# Binder design against a DUF3887 domain-containing protein

The target is a DUF3887 domain-containing protein from Anaerolineaceae.

Target sequence: MKQKILLLLFFLFLTACQSKTTEVPEDIQSISQPMAENILTSLLNDDYTSFQRDFSEKMLSAIDESTFTSIQQSIFNTLGEYQDLTYQQTTLEDGYLVSYYAIQFSGGKLSMRLVLAPEAPYQVEGFWFPDFPTE

Starting minibinder: MDSLEKLKEAFKEFVKDVYYLPPGKKPDYEKFEKTSAILSEHFKPLEKEYKDNRRFRYILMNYLILTALYRGYKKNQ

All structures and outcomes here are computed predictions, untested by experiment.

## Round 1: M61E

What happens when Met61, in the binder's third helix, becomes glutamate?

Result: A large predicted loss, so the starting design remains the incumbent. Met61 lies against the target's Ser74, Ile75 and Phe129, whereas the variant cannot be placed reliably on the target. Burying a charge in this mostly nonpolar patch is probably too costly.

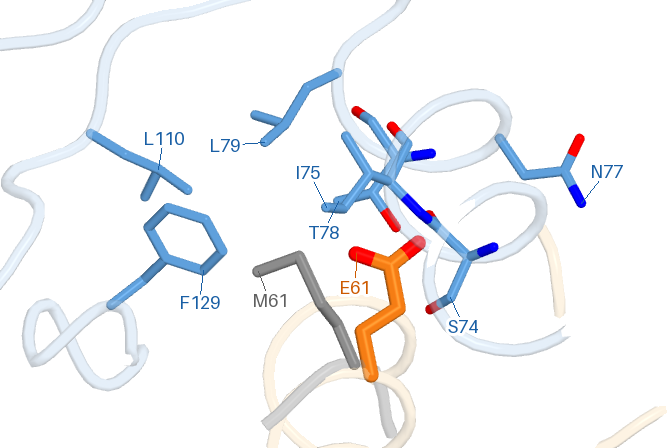
M61E laid onto the earlier design's pose near target Ser74, Ile75 and Phe129, with the old side chain gray, the new one orange and target residues blue. The close-ups each come from a single predicted structure, whose polar contacts are dashed; only those that persist from model to model count as bonds in the text.

## Round 2: P23F

How does phenylalanine fare in place of Pro23, in the first helix?

Result: Predicted affinity increases, and P23F is carried forward. Proline only grazes the target's Asp94 and Tyr96, while phenylalanine rests against these as well as Glu93 and Val115. Nearby, binder Tyr19 meets target Arg113, and binder Lys25 forms a salt bridge with Asp94. The ring appears to cover surface that proline leaves unused.

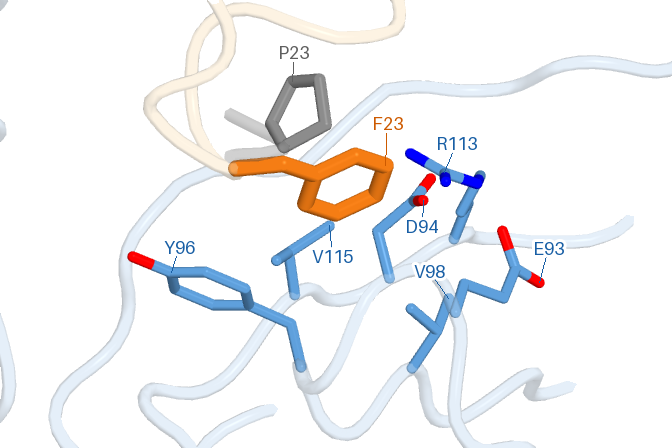
P23F beside target Glu93, Asp94, Tyr96 and Val115.

## Round 3: N76H

What does histidine do at Asn76, near the binder's C-terminus?

Result: This variant outperforms the incumbent in silico and takes its place. Either side chain touches the target's Lys58 and hydrogen-bonds to Ser61, so local contacts do not explain the gain. It may come from new hydrogen bonds farther away, between binder Tyr50 and target Asn77 and between binder Tyr58 and the backbone of target Asp131.

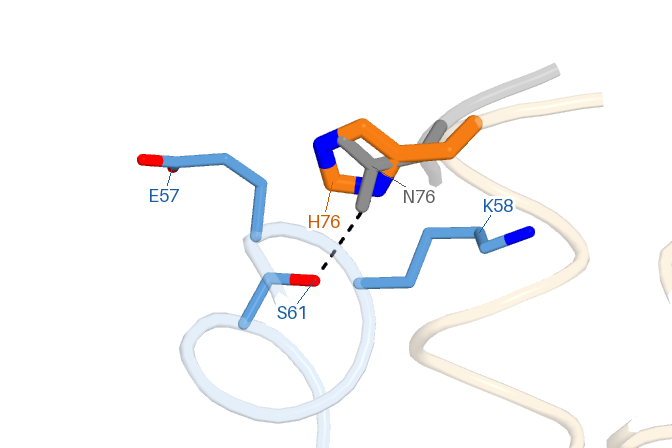
N76H with target Glu57, Lys58 and Ser61.

## Round 4: L69M

What follows from exchanging Leu69, in the third helix, for methionine?

Result: The replacement is predicted to impair binding and is dropped. Methionine meets the target's Met59 and Gly126 just as leucine does, but binder Tyr50 loses its bond to target Asn77. A more flexible chain may cost order while finding no new partner.

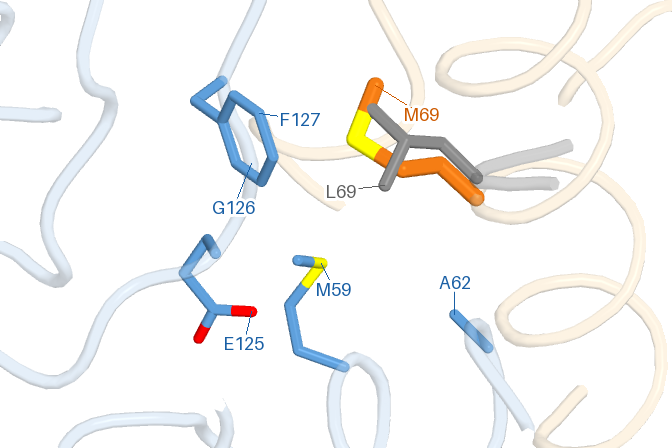
L69M near target Met59 and Gly126.

## Round 5: Y58H

How does the design respond to histidine in place of Tyr58, in the third helix?

Result: Predicted affinity decreases sharply. Tyrosine lies along the target's Asp131, Phe132 and Pro133 and hydrogen-bonds to the backbone of Phe129, Pro130 and Asp131. Histidine preserves much of this but misses the Pro130 bond, and binder Met61 loses touch with target Thr78 and Leu79. The smaller ring probably fits this loop less well.

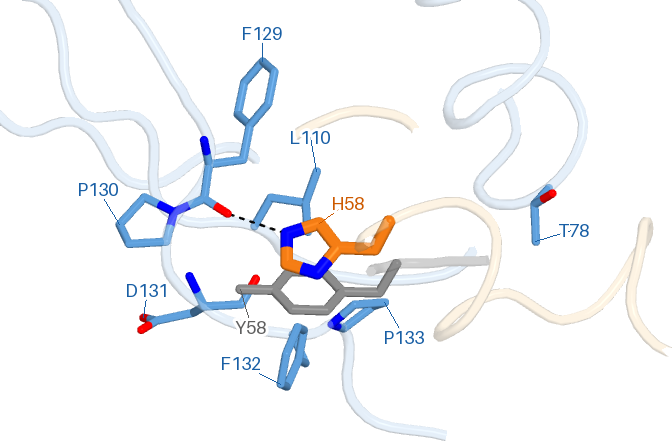
Y58H against the target loop from Phe129 to Pro133.

## Round 6: D52N/R54K

What comes of changing loop residue Asp52 to asparagine and third-helix Arg54 to lysine?

Result: The pair is predicted to bind worse. Position 52 makes no lasting contact in either form. Arg54 hydrogen-bonds to the backbone of the target's Thr78 and Gly107 and touches Phe132 and Pro133, while lysine retains only Gly107 and Pro133. That suggests a cost at position 54, though this round cannot separate the replacements.

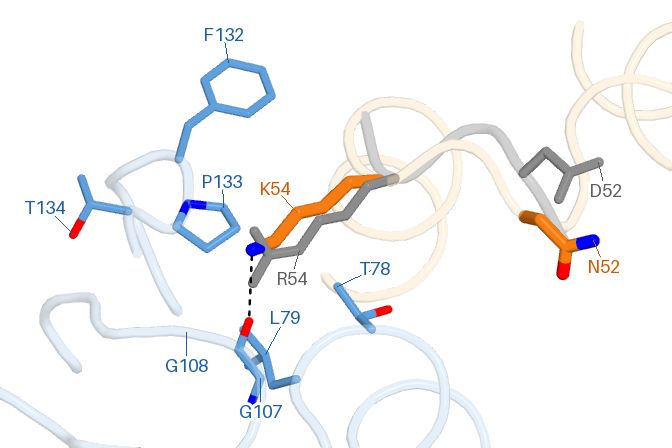
D52N/R54K, with target Thr78, Gly107, Phe132 and Pro133.

## Round 7: A68G

What if Ala68, in the third helix, gives up its methyl group?

Result: The variant underperforms in silico. Alanine brushes the target's Ala62, Ile63 and Thr67, and glycine just skims Ser61 and Ala62. Binder Arg57 shifts from target Asn77 toward Ser70 and Gln73. Glycine tends to destabilize helices, which may matter more than these faint contacts.

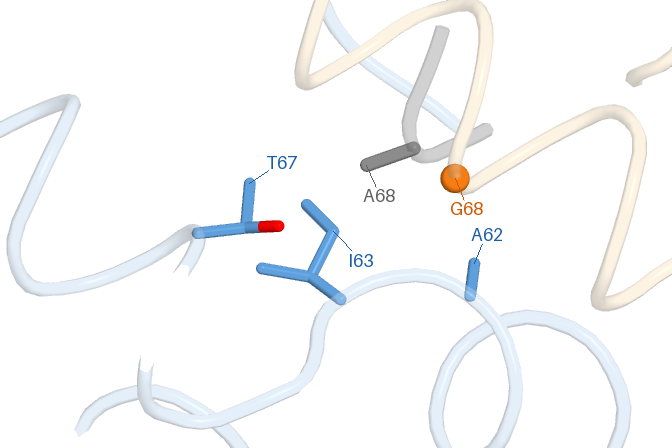
A68G near target Ala62, Ile63 and Thr67.

## Round 8: M61P

What does proline do at the binder's position 61?

Result: Predicted affinity falls. In the incumbent, Met61 spans the target's Ser74, Ile75, Thr78, Leu79 and Phe129, of which proline keeps only Ser74 and Ile75. Proline also lacks the backbone NH that a helix uses for hydrogen bonding. Taken with M61E, this suggests a site suited to a long, nonpolar side chain.

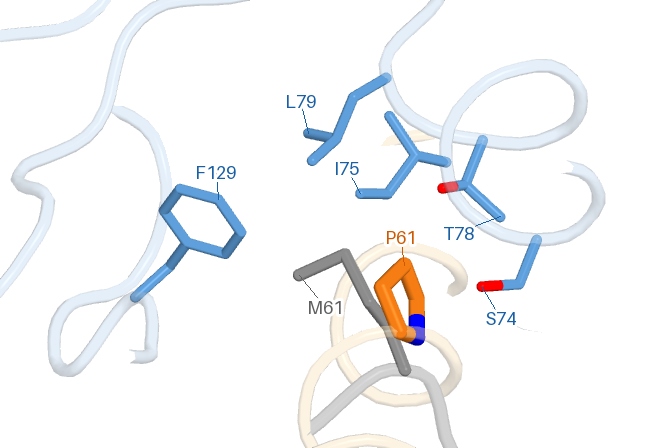
M61P with target Ser74, Ile75, Thr78, Leu79 and Phe129.

## Round 9: R54T

How does threonine compare with the binder's Arg54?

Result: A predicted loss. Arginine's bonds to the backbone of target Thr78 and Gly107 vanish, along with its contacts with Phe132 and Pro133. Threonine can form hydrogen bonds but seems too short to reach these partners.

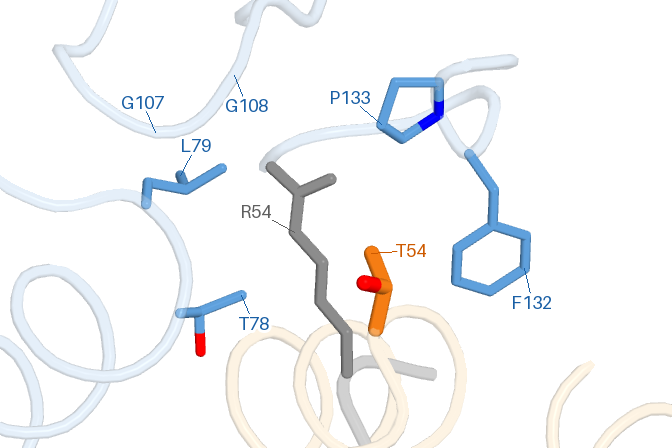
R54T with target Thr78, Gly107, Phe132 and Pro133.

## Round 10: Y50F

What is the effect of removing the hydroxyl from Tyr50, in a binder loop?

Result: The variant is predicted to bind far worse. Tyrosine touches and hydrogen-bonds to the target's Asn77, whereas phenylalanine has no persistent partner. Binder Arg55 also loses target Phe132, and binder Tyr58 its bond to Pro130. The hydroxyl may help position this part of the binder.

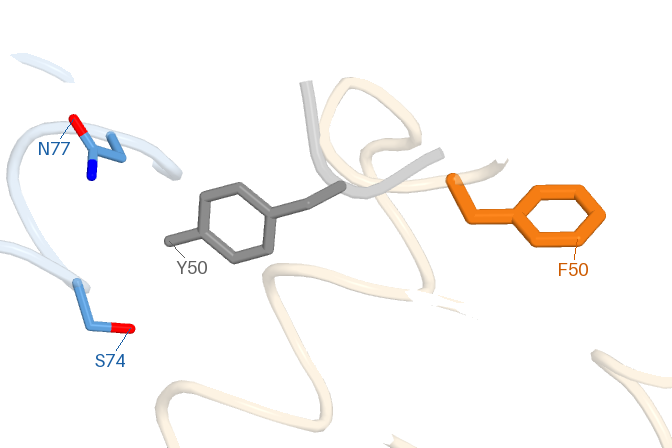
Y50F near target Ser74 and Asn77.

## Round 11: R55E/L66F

What happens when third-helix residues Arg55 and Leu66 become glutamate and phenylalanine?

Result: Together they are predicted to improve binding, and both join the incumbent. Position 55 still touches the target's Phe132, and position 66 still touches Trp128. Binder Arg54 gains a contact with target Leu79 and a salt bridge to Glu135. The charge reversal may reposition Arg54, or phenylalanine may suit the tryptophan better, but neither replacement is tested alone.

Binder Tyr50 loses its bond to target Asn77 here too, so that bond alone may not explain the large predicted cost of Y50F.

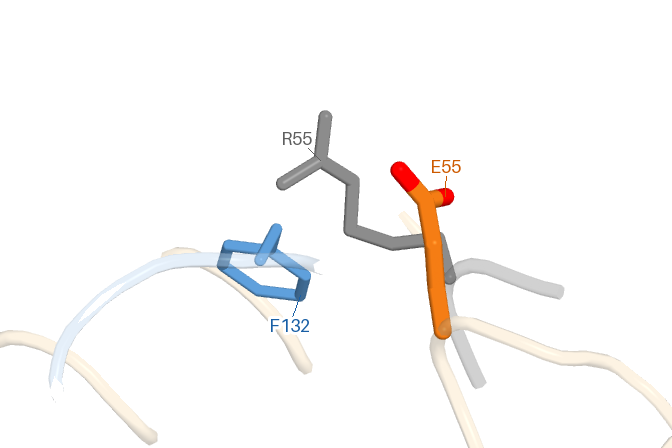
R55E beside target Phe132.

## Round 12: R54M/L64S

How do methionine at Arg54 and serine at Leu64, both in the third helix, fare together?

Result: The combination underperforms the incumbent in silico. Methionine keeps arginine's contacts with the target's Thr78, Leu79 and Pro133, but not its backbone hydrogen bonds or the Glu135 salt bridge. Serine hydrogen-bonds to target Ser70, which leucine only brushes. Losing arginine's polar tip is a plausible cause, though L64S may contribute.

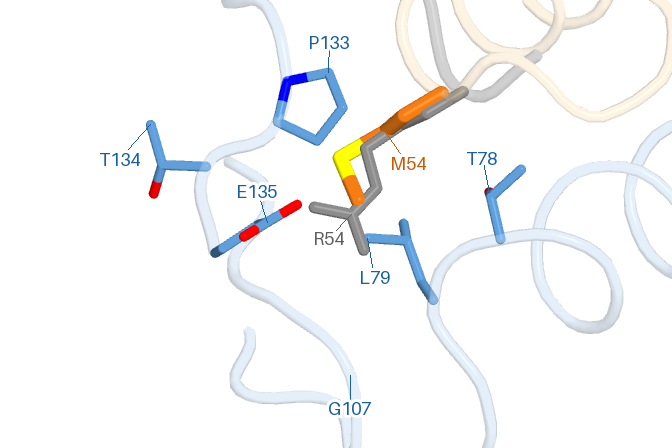
R54M with target Thr78, Leu79, Gly107, Pro133 and Glu135.

## Round 13: R54K

What does lysine at the binder's position 54 do on its own?

Result: Predicted affinity decreases. Lysine maintains the salt bridge to the target's Glu135 and the bond to Gly107, but gives up the Thr78 bond and the contacts with Thr78, Leu79 and Pro133. Positive charge seems insufficient, probably because arginine's broad guanidinium group can engage more partners at once.

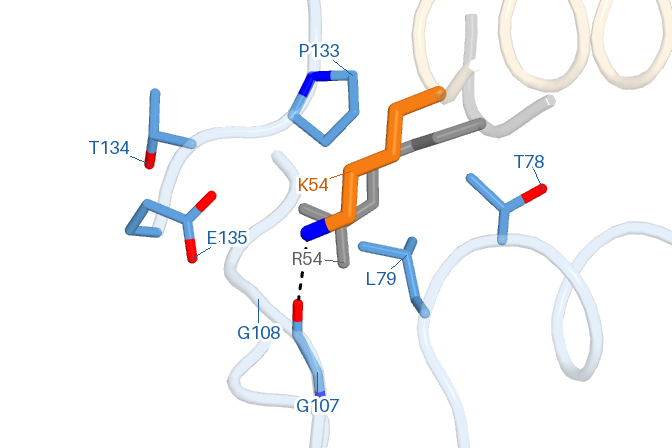
R54K with target Thr78, Leu79, Gly107, Pro133 and Glu135.

## Round 14: R54K/R57K

What if Arg54 and Arg57, a helical turn apart, both become lysine?

Result: This pair is predicted to impair binding. Lys54 holds the target's Gly107 and touches Thr78, but lacks the Thr78 bond and the Glu135 salt bridge. Lys57 stays against Thr78 while losing arginine's hydrogen bond and contact with target Ser74. Since R54K already underperforms alone, the effect of R57K remains uncertain.

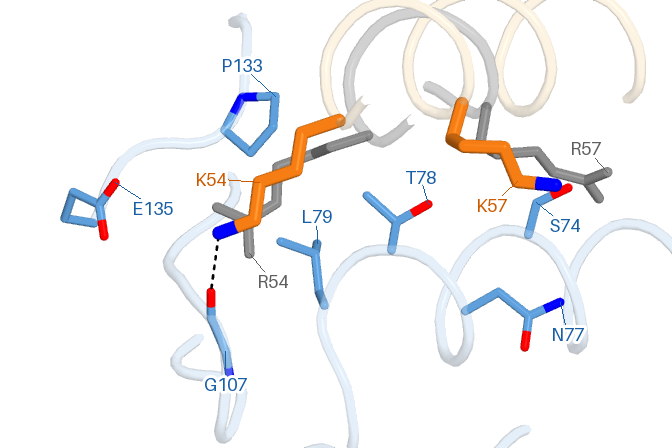
R54K/R57K with target Ser74, Thr78, Gly107 and Glu135.

## Round 15: Y58E/F66Y

How does the third helix respond to glutamate at Tyr58 and tyrosine at Phe66?

Result: A large predicted loss. The incumbent's Tyr58 touches the target's Leu110 and both lines and hydrogen-bonds to the loop from Phe129 to Pro133. Glutamate keeps only a contact with Phe132. Tyr66 stays on target Trp128 and adds a hydrogen bond to it. Position 58 is the likelier cause, although the replacements are not separated.

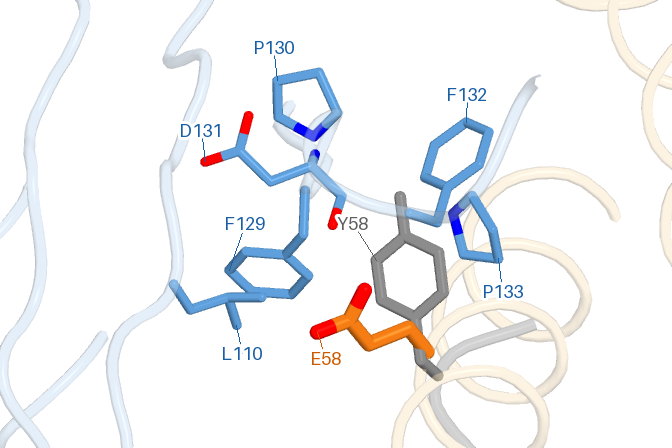
Y58E with target Leu110 and the loop from Phe129 to Pro133.

## Round 16: Y58L

What about leucine in place of the binder's Tyr58?

Result: Predicted affinity drops steeply. Leucine touches only the target's Phe132 and makes none of tyrosine's hydrogen bonds to the loop backbone. Binder Arg54 also slips from target Leu79 and Pro133. Considered alongside histidine and glutamate, this suggests that the site needs tyrosine's combination of length, ring and hydroxyl.

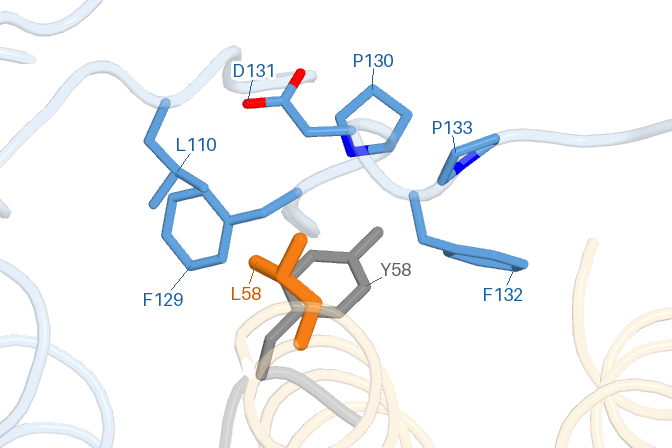
Y58L with target Leu110, Phe129, Pro130, Asp131, Phe132 and Pro133.

## Round 17: F11L

What follows when Phe11, in the first helix, becomes leucine?

Result: The variant underperforms by a wide margin in silico. Although Phe11 touches the target's Phe132 in the starting design, neither the incumbent's phenylalanine nor the new leucine holds a consistent contact. Binder Arg54, however, loses its hold on target Thr78 and Leu79. The effect may be indirect, with Phe11 supporting the arrangement of the binder's helices.

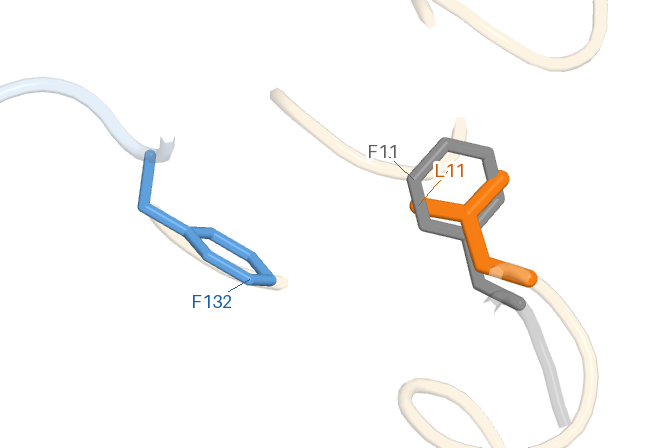
F11L near target Phe132.

## Round 18: L64I

How does isoleucine compare with Leu64, in the third helix?

Result: It is predicted to bind worse. Leucine only skims the target's Thr67 and Ser70, and isoleucine sits more firmly against Ser70, but binder Arg54 loses target Thr78 and Leu79. Isoleucine, like the serine tried here earlier, is less favorable in a helix than leucine, which may outweigh a closer local contact.

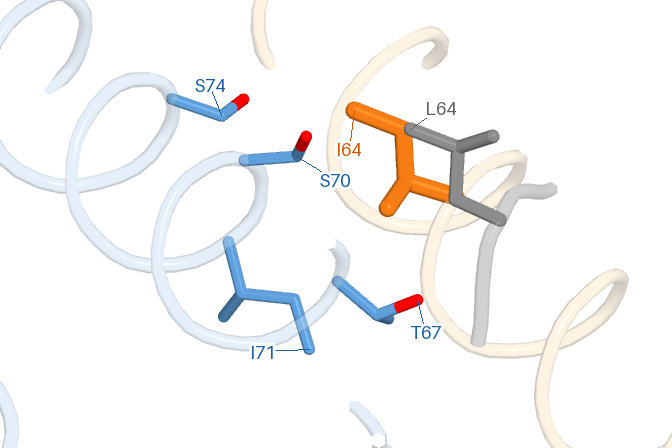
L64I near target Thr67, Ser70, Ile71 and Ser74.

## The final design

The best design carries P23F/R55E/L66F/N76H. It is predicted to bind far better than the starting design, and its interface is modelled with confidence.

Final sequence: MDSLEKLKEAFKEFVKDVYYLPFGKKPDYEKFEKTSAILSEHFKPLEKEYKDNREFRYILMNYLIFTALYRGYKKHQ

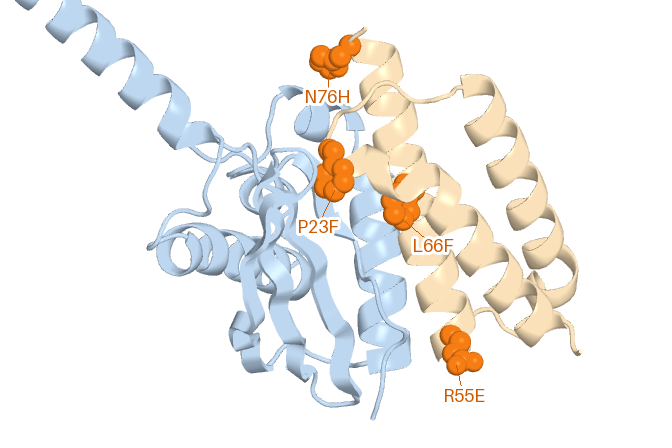
The final complex, with the target pale blue, the binder pale orange and side chains that differ from the start as orange spheres.

## What this target wants from a binder

The predictions favor an interface carried by the binder's third helix. They call for tyrosine at 58, to line the target's Phe129 to Pro133 loop and bond to its backbone, and arginine at 54, to reach Thr78, Gly107 and Glu135. Position 61 suits a long, nonpolar side chain such as methionine against the target's Ile75 and Phe129. In the first helix, phenylalanine at 23 extends the interface over the target's Tyr96 and Val115.

Histidine at 76 is also favored, for less clear reasons, while Glu55 and Phe66 are supported only as a pair. Binder Phe11 and Tyr50 appear worth keeping even without lasting target contacts in the final model, as do Leu64, Ala68 and Leu69.

The predictions argue against negative charge at 61, smaller side chains at 58, lysine as a stand-in for Arg54, and proline or glycine within the binding helix. They also caution against judging a replacement by one new contact, since it can come with losses elsewhere in the interface.